# Editing a minibinder against an MntR family protein

A binder that lies across protein helices has a mixed chemical problem to solve. It must cover exposed hydrocarbon while giving the neighbouring polar and charged groups acceptable substitutes for water. The target here, an MntR family transcriptional regulator from Lachnospiraceae, presents such a surface: a largely helical site where leucine, isoleucine and tyrosine lie among acidic and basic side chains.

Target sequence: MDPARGPEFRRSGKKRMRRRRQKRKAGKRTAERKRGWEMKAYETHESEENYLESILMLSIDHRNVRAIDIANMLGFSKPSVSVALKRLREEGKVEVDERGFLSLTETGLKIAQSTYEKHLVLTDVLVALGVNAYTASQDACRIEHVLSPESFSKIKEYYHAHCKVEPKV

Starting binder sequence: MRPEELERLARRYARKLGLKDVEVFFTYNSSGYLRFTIIARRPKKGTFVAILEIPKPEKYSREELERLIELAVERLKEKAE

This is the structural model for those sequences.
């Protein structure tokens, strides 16, 4: 789910987590080559949530969603998208009809909706703190996949109760 | 009126209209509008989304807010048919 909301979505999101190599703390375990599996867990470019959220977001303005639309939105190659969608279908999260149009199953929708809600709330929180909208959306994309449901619930409650301000348009 | 009450109305009305597997949530967008996202799916048919944005919701009566929610759900139903 790299919902880089806004006009220029794309992209990739990422490998940001990789830049911080500090080591002092435990945590960073050593896996196969380096920490490839751990870093992959934090990169959002090919995460299941990115794909599921993208289908939901594309459904807002498009009647029919195809794999190529996801590839264009996320900036991924067609083969990568094809592999990810096959896995999501096998997991019961996405369906494809005979014309190639994608839809979310009940399970996929719950994940996509949760991820999308986090994106919107986190973006709005960052904007309220003074972050420009584009940066806020990009940072929300990075955060939404790693934030626990408990932490998100508290952030949303606090924002709605204490930080809501009439926006400047 | 609290936005959570409008979420419950949206779910009840969607069920009344025969929509299943409905998800609803609200946020305040960056312009401060109260935004409801209402989602339905039809197995093997697709995912459908309706969005309602209400600027300055305190300026509306309860009945007006409820009707706006009902209209959004009706639009979702039309999209899902």
């Amino acid at each position: 789910m790299d919902p880089a909301r806004g006009p220029e979505f794309r992209r990739s999101g990422k490998k940001r987590m990789r830049r911080r190599r500090q080591k002092r703390k435990a945590g960073k375990r050593t896996a196969e080559r380096k920490r490839g599996w751990e870093m992959k867990a934090y990169e959002t470019h090919e995460s299941e949530e990115n794909y599921l959220e993208s289908i939901l977001m594309l459904s807002i303005d498009h009647r029919n969603v195809r794999a190529i639309d996801i590839a264009n939105m996320l900036g991924f190659s067609k083969p990568s998208v094809s592999v990810a969608l096959k896995r999501l279908r096998e997991e019961g999260k996405v369906e494809v009809d005979e014309r190639g149009f994608l839809s979310l199953t009940e399970t996929g929708l719950k994940i996509a909706q949760s991820t999308y809600e986090k994106h919107l709330v986190l973006t709005d929180v960052l904007v309220a703190l003074g972050v420009n909208a584009y940066t806020a959306s990009q940072d929300a994309c990075r955060i939404e996949h790693v934030l626990s449901p408990e932490s998100f619930s508290k952030i949303k409650e606090y924002y709605h109760a204490h930080c809501k301000v009439e926006p400047k348009v | 009126m609290r936005p959570e009450e409008l979420e419950r109305l949206a779910r009840r009305y969607a069920r009344k209209l025969g929509l299943k597997d409905v998800e609803v949530f609200f946020t305040y967008n960056s312009s401060g509008y109260l935004r409801f996202t209402i989602i339905a799916r039809r197995p093997k048919k697709g995912t459908f989304v309706a969005i309602l944005e209400i600027p300055k919701p305190e300026k509306y009566s309860r009945e007006e807010l409820e009707r706006l929610i009902e209209l959004a759900v009706e639009r979702l139903k039309e999209k899902a048919e």

The 81-residue binder meets the site mainly through three strands, and each design edits the best design so far. All structures are computed, and every verdict on binding comes from a prediction of the interface, not a measurement.

## Y28A

Binder Y28, on the first strand, rests against target H160 and K164. With alanine in its place, the design underperforms the starting binder in silico and has no reliable pose. A methyl group cannot cover the same area as an aromatic ring, so lost packing is the likely cost.

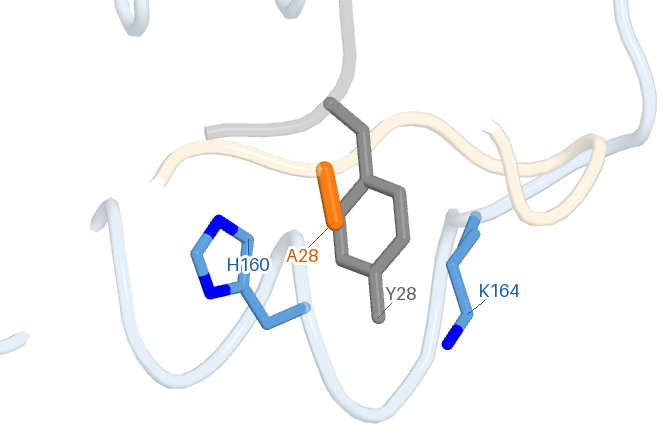
Y28A overlaid on the earlier pose near target H160 and K164, with the old side chain gray, the new one orange and target residues blue. Throughout, dashed lines are the polar contacts of just the one model drawn; the text follows the consensus of the predictions, so the two can differ.

## I39V and T47Y

On the second strand, binder I39 packs against target L56, L109 and Q113, while T47, on the third, hydrogen-bonds to the backbone of target L104. Edited together, they underperform the starting binder by a wide margin in silico. The complex cannot be placed with confidence. Valine may leave a gap and tyrosine may crowd a small polar site, but this design cannot separate the effects.

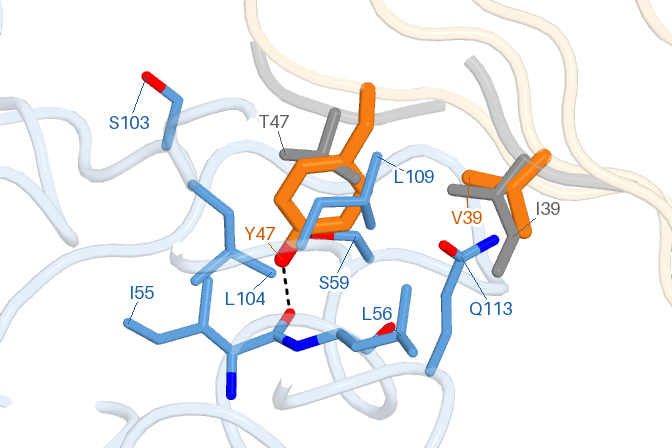
I39V and T47Y with target residues including L56, S59, L104, L109 and Q113.

## G46R

Binder G46, on the third strand, only grazes target S103. The arginine design underperforms in silico, and its pose is uncertain. Glycine may suit this position because it takes little room or permits an unusual backbone shape, though its faint contact does not settle the matter.

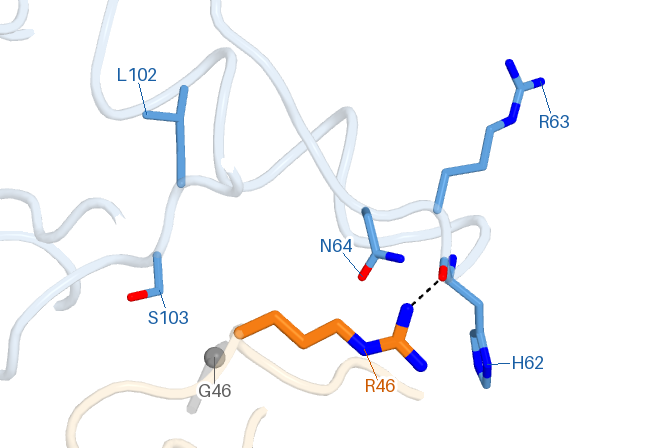
G46R near target H62, R63, N64, L102 and S103.

## I39V

This design shortens binder I39 alone, trimming the side chain that meets target L56, L109 and Q113. It underperforms the starting binder in silico, though less severely than when paired with T47Y. No dependable pose emerges. Isoleucine's extra carbon probably helps fill the space between the leucines, and the comparison suggests that T47Y adds a penalty of its own.

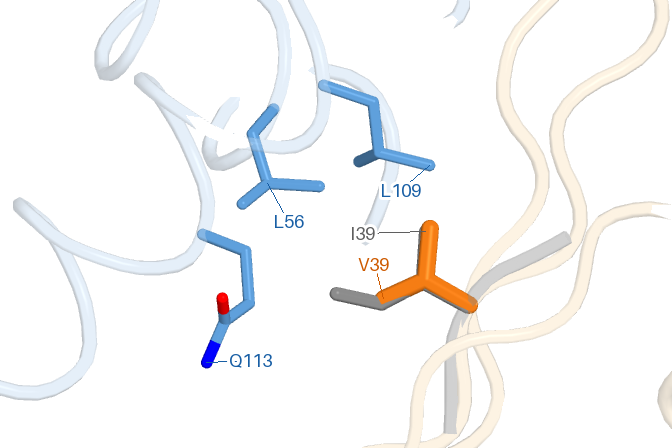
I39V overlaid on the earlier pose beside target L56, L109 and Q113.

## R35Y and G46A

Binder R35, on the second strand, hydrogen-bonds to target Y116 and lies against L120, while G46 brushes target S103. In silico, the combined edits underperform heavily. The model finds no convincing placement. Tyrosine gives up arginine's charge and flexible reach, and alanine adds bulk where there was none; either or both could be responsible.

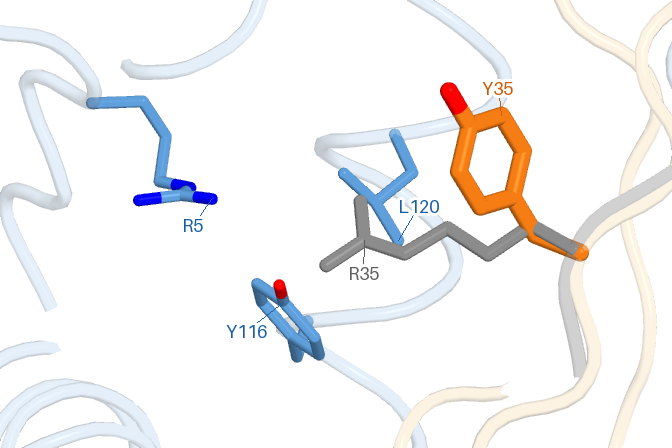
R35Y overlaid on the earlier pose near target R5, Y116 and L120.

## F25Q

The ring of binder F25, on the first strand, lies across target Q113, Y116, E117 and L120. Substituting glutamine gives a design that greatly underperforms in silico, with no trustworthy pose. Although some of those neighbours are polar, their hydrocarbon portions can form a bed for a ring. A flexible amide probably covers that bed poorly.

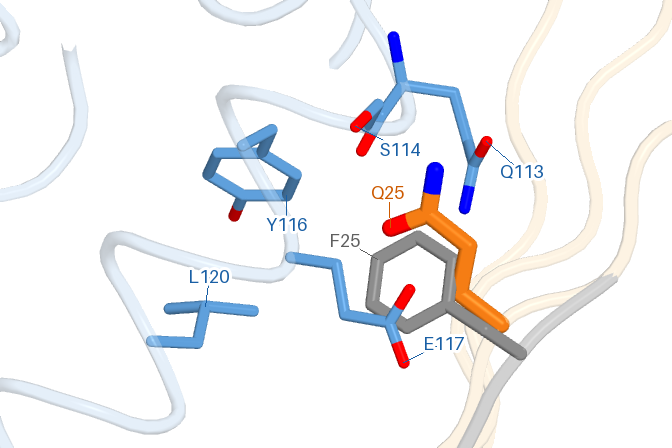
F25Q overlaid on the earlier pose among target Q113, Y116, E117 and L120.

## T37K

Binder T37, on the second strand, makes only glancing contact with target Y116. The lysine version underperforms in silico, so the starting binder remains the best design so far. Its placement is unresolved, but a plausible difficulty is the cost of removing water from a charged group in largely hydrophobic surroundings.

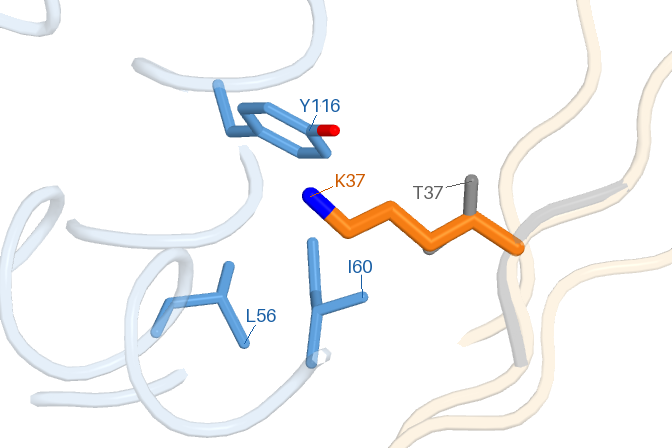
T37K overlaid on the earlier pose near target L56, I60 and Y116.

## N29T

Binder N29, on the first strand, just reaches target D124. With threonine here, the design outperforms the starting binder by a large margin in silico and becomes the best design so far. T29 lightly touches target D124 and Y159, too little to explain the gain. Threonine's branched side chain favors strand conformations, so it may steady this part of the binder.

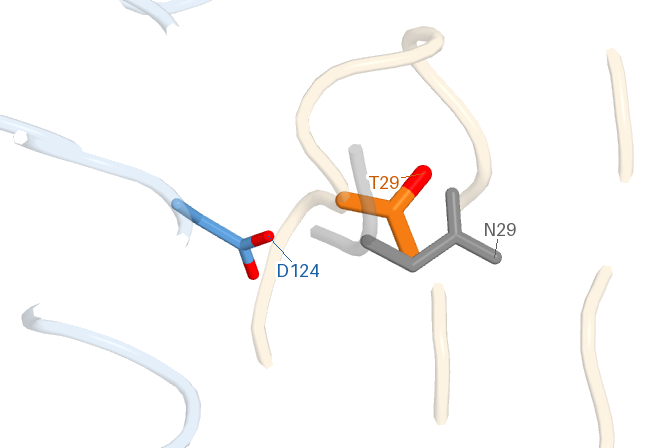
N29T beside target D124.

## E23S and F26W

Both edits fall on the first strand. Binder E23 packs against target L109 and forms a salt bridge with K110, while F26 rests on target H160 and makes a backbone hydrogen bond to K156. The pair outperforms the N29T design in silico, and both edits are carried forward.

S23 loses the salt bridge and only skims target L109, whereas W26 keeps the contacts of phenylalanine. Binder Y28 gains a backbone hydrogen bond to target H160 and S30 settles against target D124, while binder R41 loses a hydrogen bond to the target L104 backbone. The strand may be seated better, but neither edit can be credited alone.

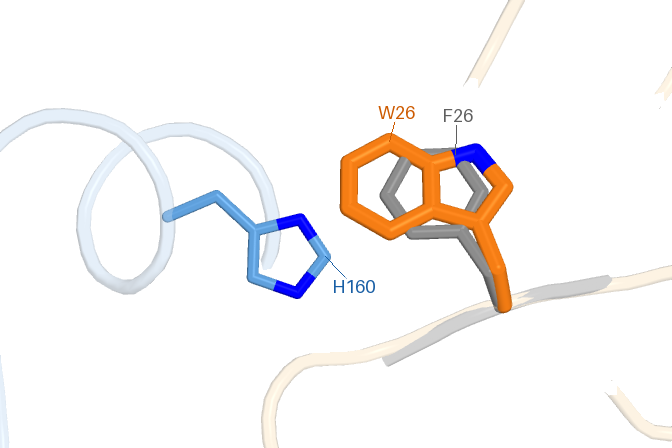
F26W beside target H160.

## E7K

Binder E7 sits in the first helix and has no persistent contact with the target. Reversing its charge yields a design that markedly underperforms the best design so far in silico. K7 makes no lasting contact either, so the interface does not explain the result. An effect on the binder's fold or overall charge is possible.

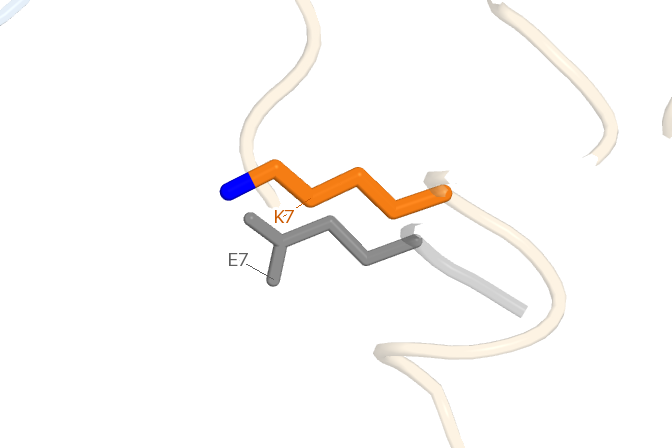
E7K, with no target residue close enough to be drawn.

## S30A

In the loop after the first strand, binder S30 packs against target D124 and V127 and makes a backbone hydrogen bond to D124. Alanine performs about equally in silico and is not adopted. A30 preserves these contacts, and binder Y28 gains packing on target K164. The serine hydroxyl appears dispensable, as expected when the hydrogen bond comes from the main chain.

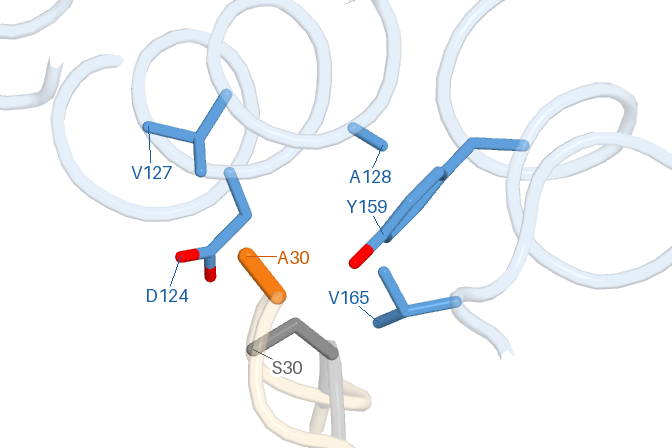
S30A near target D124, V127, A128 and Y159.

## V49A

Binder V49, on the third strand, covers target S59 and I60. Cutting it back to alanine makes the design underperform in silico. A49 retains I60 but no longer reaches S59, suggesting that valine's bulk helps seat the strand. Elsewhere, binder K44 loses its backbone hydrogen bond to target E95, binder I51 meets target R10, and binder E53 approaches the similarly charged target E8.

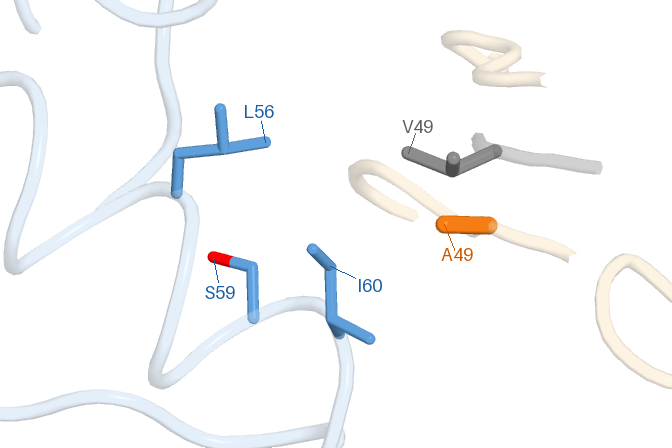
V49A beside target L56, S59 and I60.

## S31W and T47H

Binder S31 is a loop residue without a stable target contact, and T47 hydrogen-bonds to the backbone of target L104. This double edit strongly underperforms the best design so far in silico.

W31 only brushes target D124. H47 keeps the backbone bond, adds a hydrogen bond to target S59, and packs against S59, S103, L104 and L109, while binder R41 regains its bond to the L104 backbone. However, binder Y28 loses both its packing and its backbone bond with target H160, and binder K44 loses its bond to target E95. Added bulk at either position may shift the binder, trading local gains for losses elsewhere.

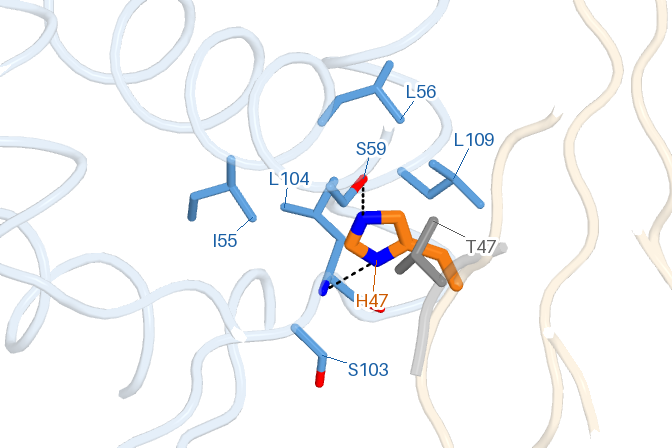
T47H among target residues including L56, S59, S103, L104 and L109.

## E81A

The binder's terminal residue, E81, makes a backbone hydrogen bond to target R63. In silico, alanine is roughly level with the best design so far, and glutamate is retained. A81 keeps only a faint contact with R63. The lost bond probably contributes little at an exposed chain end.

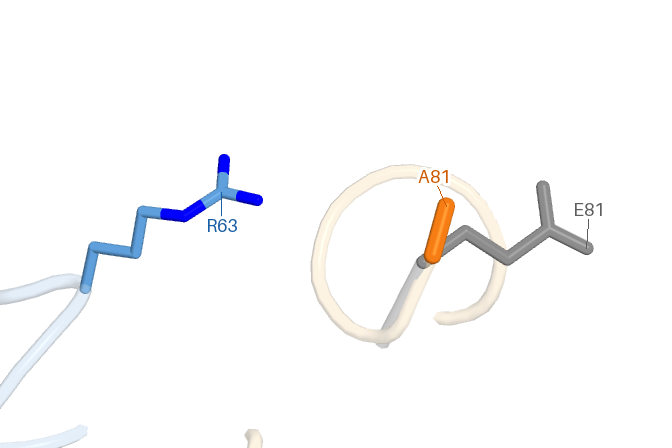
E81A beside target R63.

## F25Y

This edit adds a hydroxyl to binder F25, the ring that packs against target Q113, Y116, E117 and L120. The design underperforms sharply in silico and lacks a credible pose. The hydroxyl may clash or be buried without a partner. Taken with F25Q, this suggests that the site prefers a closely fitting, wholly nonpolar ring.

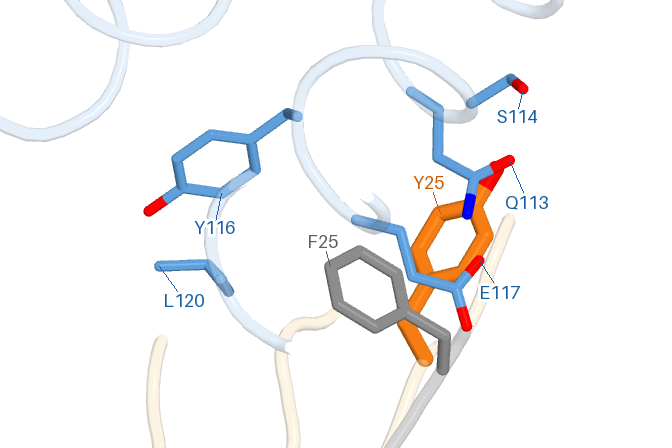
F25Y overlaid on the earlier pose among target Q113, Y116, E117 and L120.

## R41M

Binder R41, on the second strand, lies along target T105, E106 and L109. The methionine design underperforms in silico. M41 packs against target L104, T105 and E106 but leaves L109, and binder E53 moves close to target E8, a like charge. Arginine may serve better by combining a long hydrocarbon stem with a positive charge near the acidic E106.

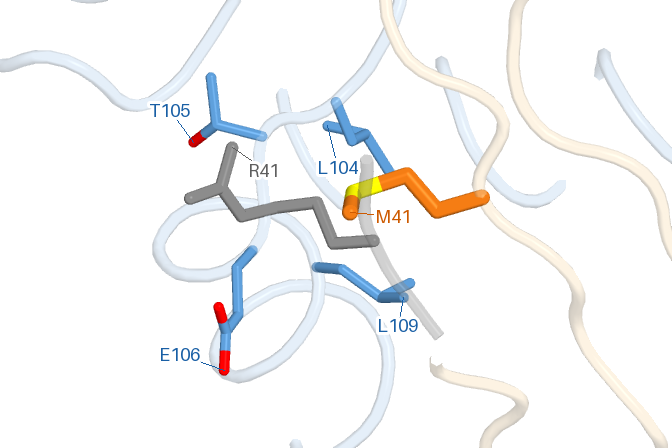
R41M near target L104, T105, E106 and L109.

## T37I

Binder T37 still makes only light contact with target Y116. With isoleucine, the design outperforms the best design so far in silico, and the edit is kept. I37 packs against target Y116 and L120. Binder R35 also gains a salt bridge to target D124, and binder T47 a backbone hydrogen bond to target S59. Isoleucine keeps threonine's strand-favoring branch and probably fills a hydrophobic space for which lysine was ill suited.

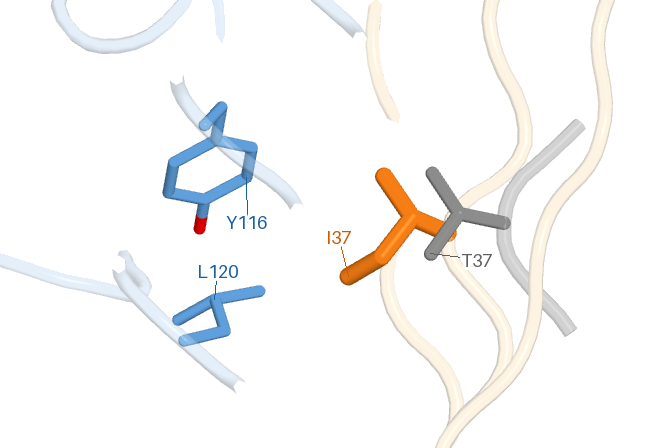
T37I beside target Y116 and L120.

## The resulting binder

The best design overall carries E23S, F26W, N29T and T37I. It far outperforms the starting binder in silico, and its interface is predicted with confidence.

Final binder sequence: MRPEELERLARRYARKLGLKDVSVFWTYTSSGYLRFIIIARRPKKGTFVAILEIPKPEKYSREELERLIELAVERLKEKAE

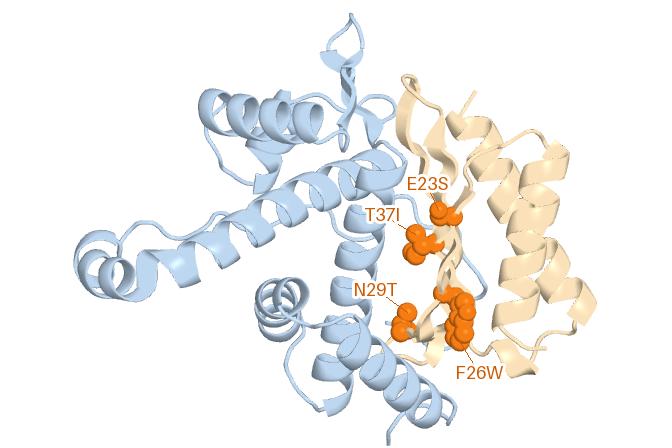
The whole final complex, with the target pale blue, the binder pale orange and side chains that differ from the start shown as orange spheres.

## What this target wants from a binder

The predictions favor a closely fitted hydrophobic centre. Binder F25 and I37 cover target Y116 and L120, I39 fills the space by target L56 and L109, and V49 and I51 cover target I60. Phenylalanine is preferred at 25, isoleucine at 37 and 39, and valine over alanine at 49.

Around this centre, the models favor aromatic binder residues at 26 and 28 against target H160, and threonine at 29, within a stretch whose backbone hydrogen-bonds to target K156, Y159 and H160. Binder R35 pairs with target D124, R41 lies beside target E106, and the small, polar T47 bonds to the target L104 backbone. Binder positions 30 and 81 tolerate alanine.

The predictions disfavor shrinking binder residues 28, 39 or 49, adding polarity at 25, introducing positive charge at 7, 37 or 46, and replacing R41 with methionine. Larger residues at 47 also look unpromising, although they appear only alongside other edits.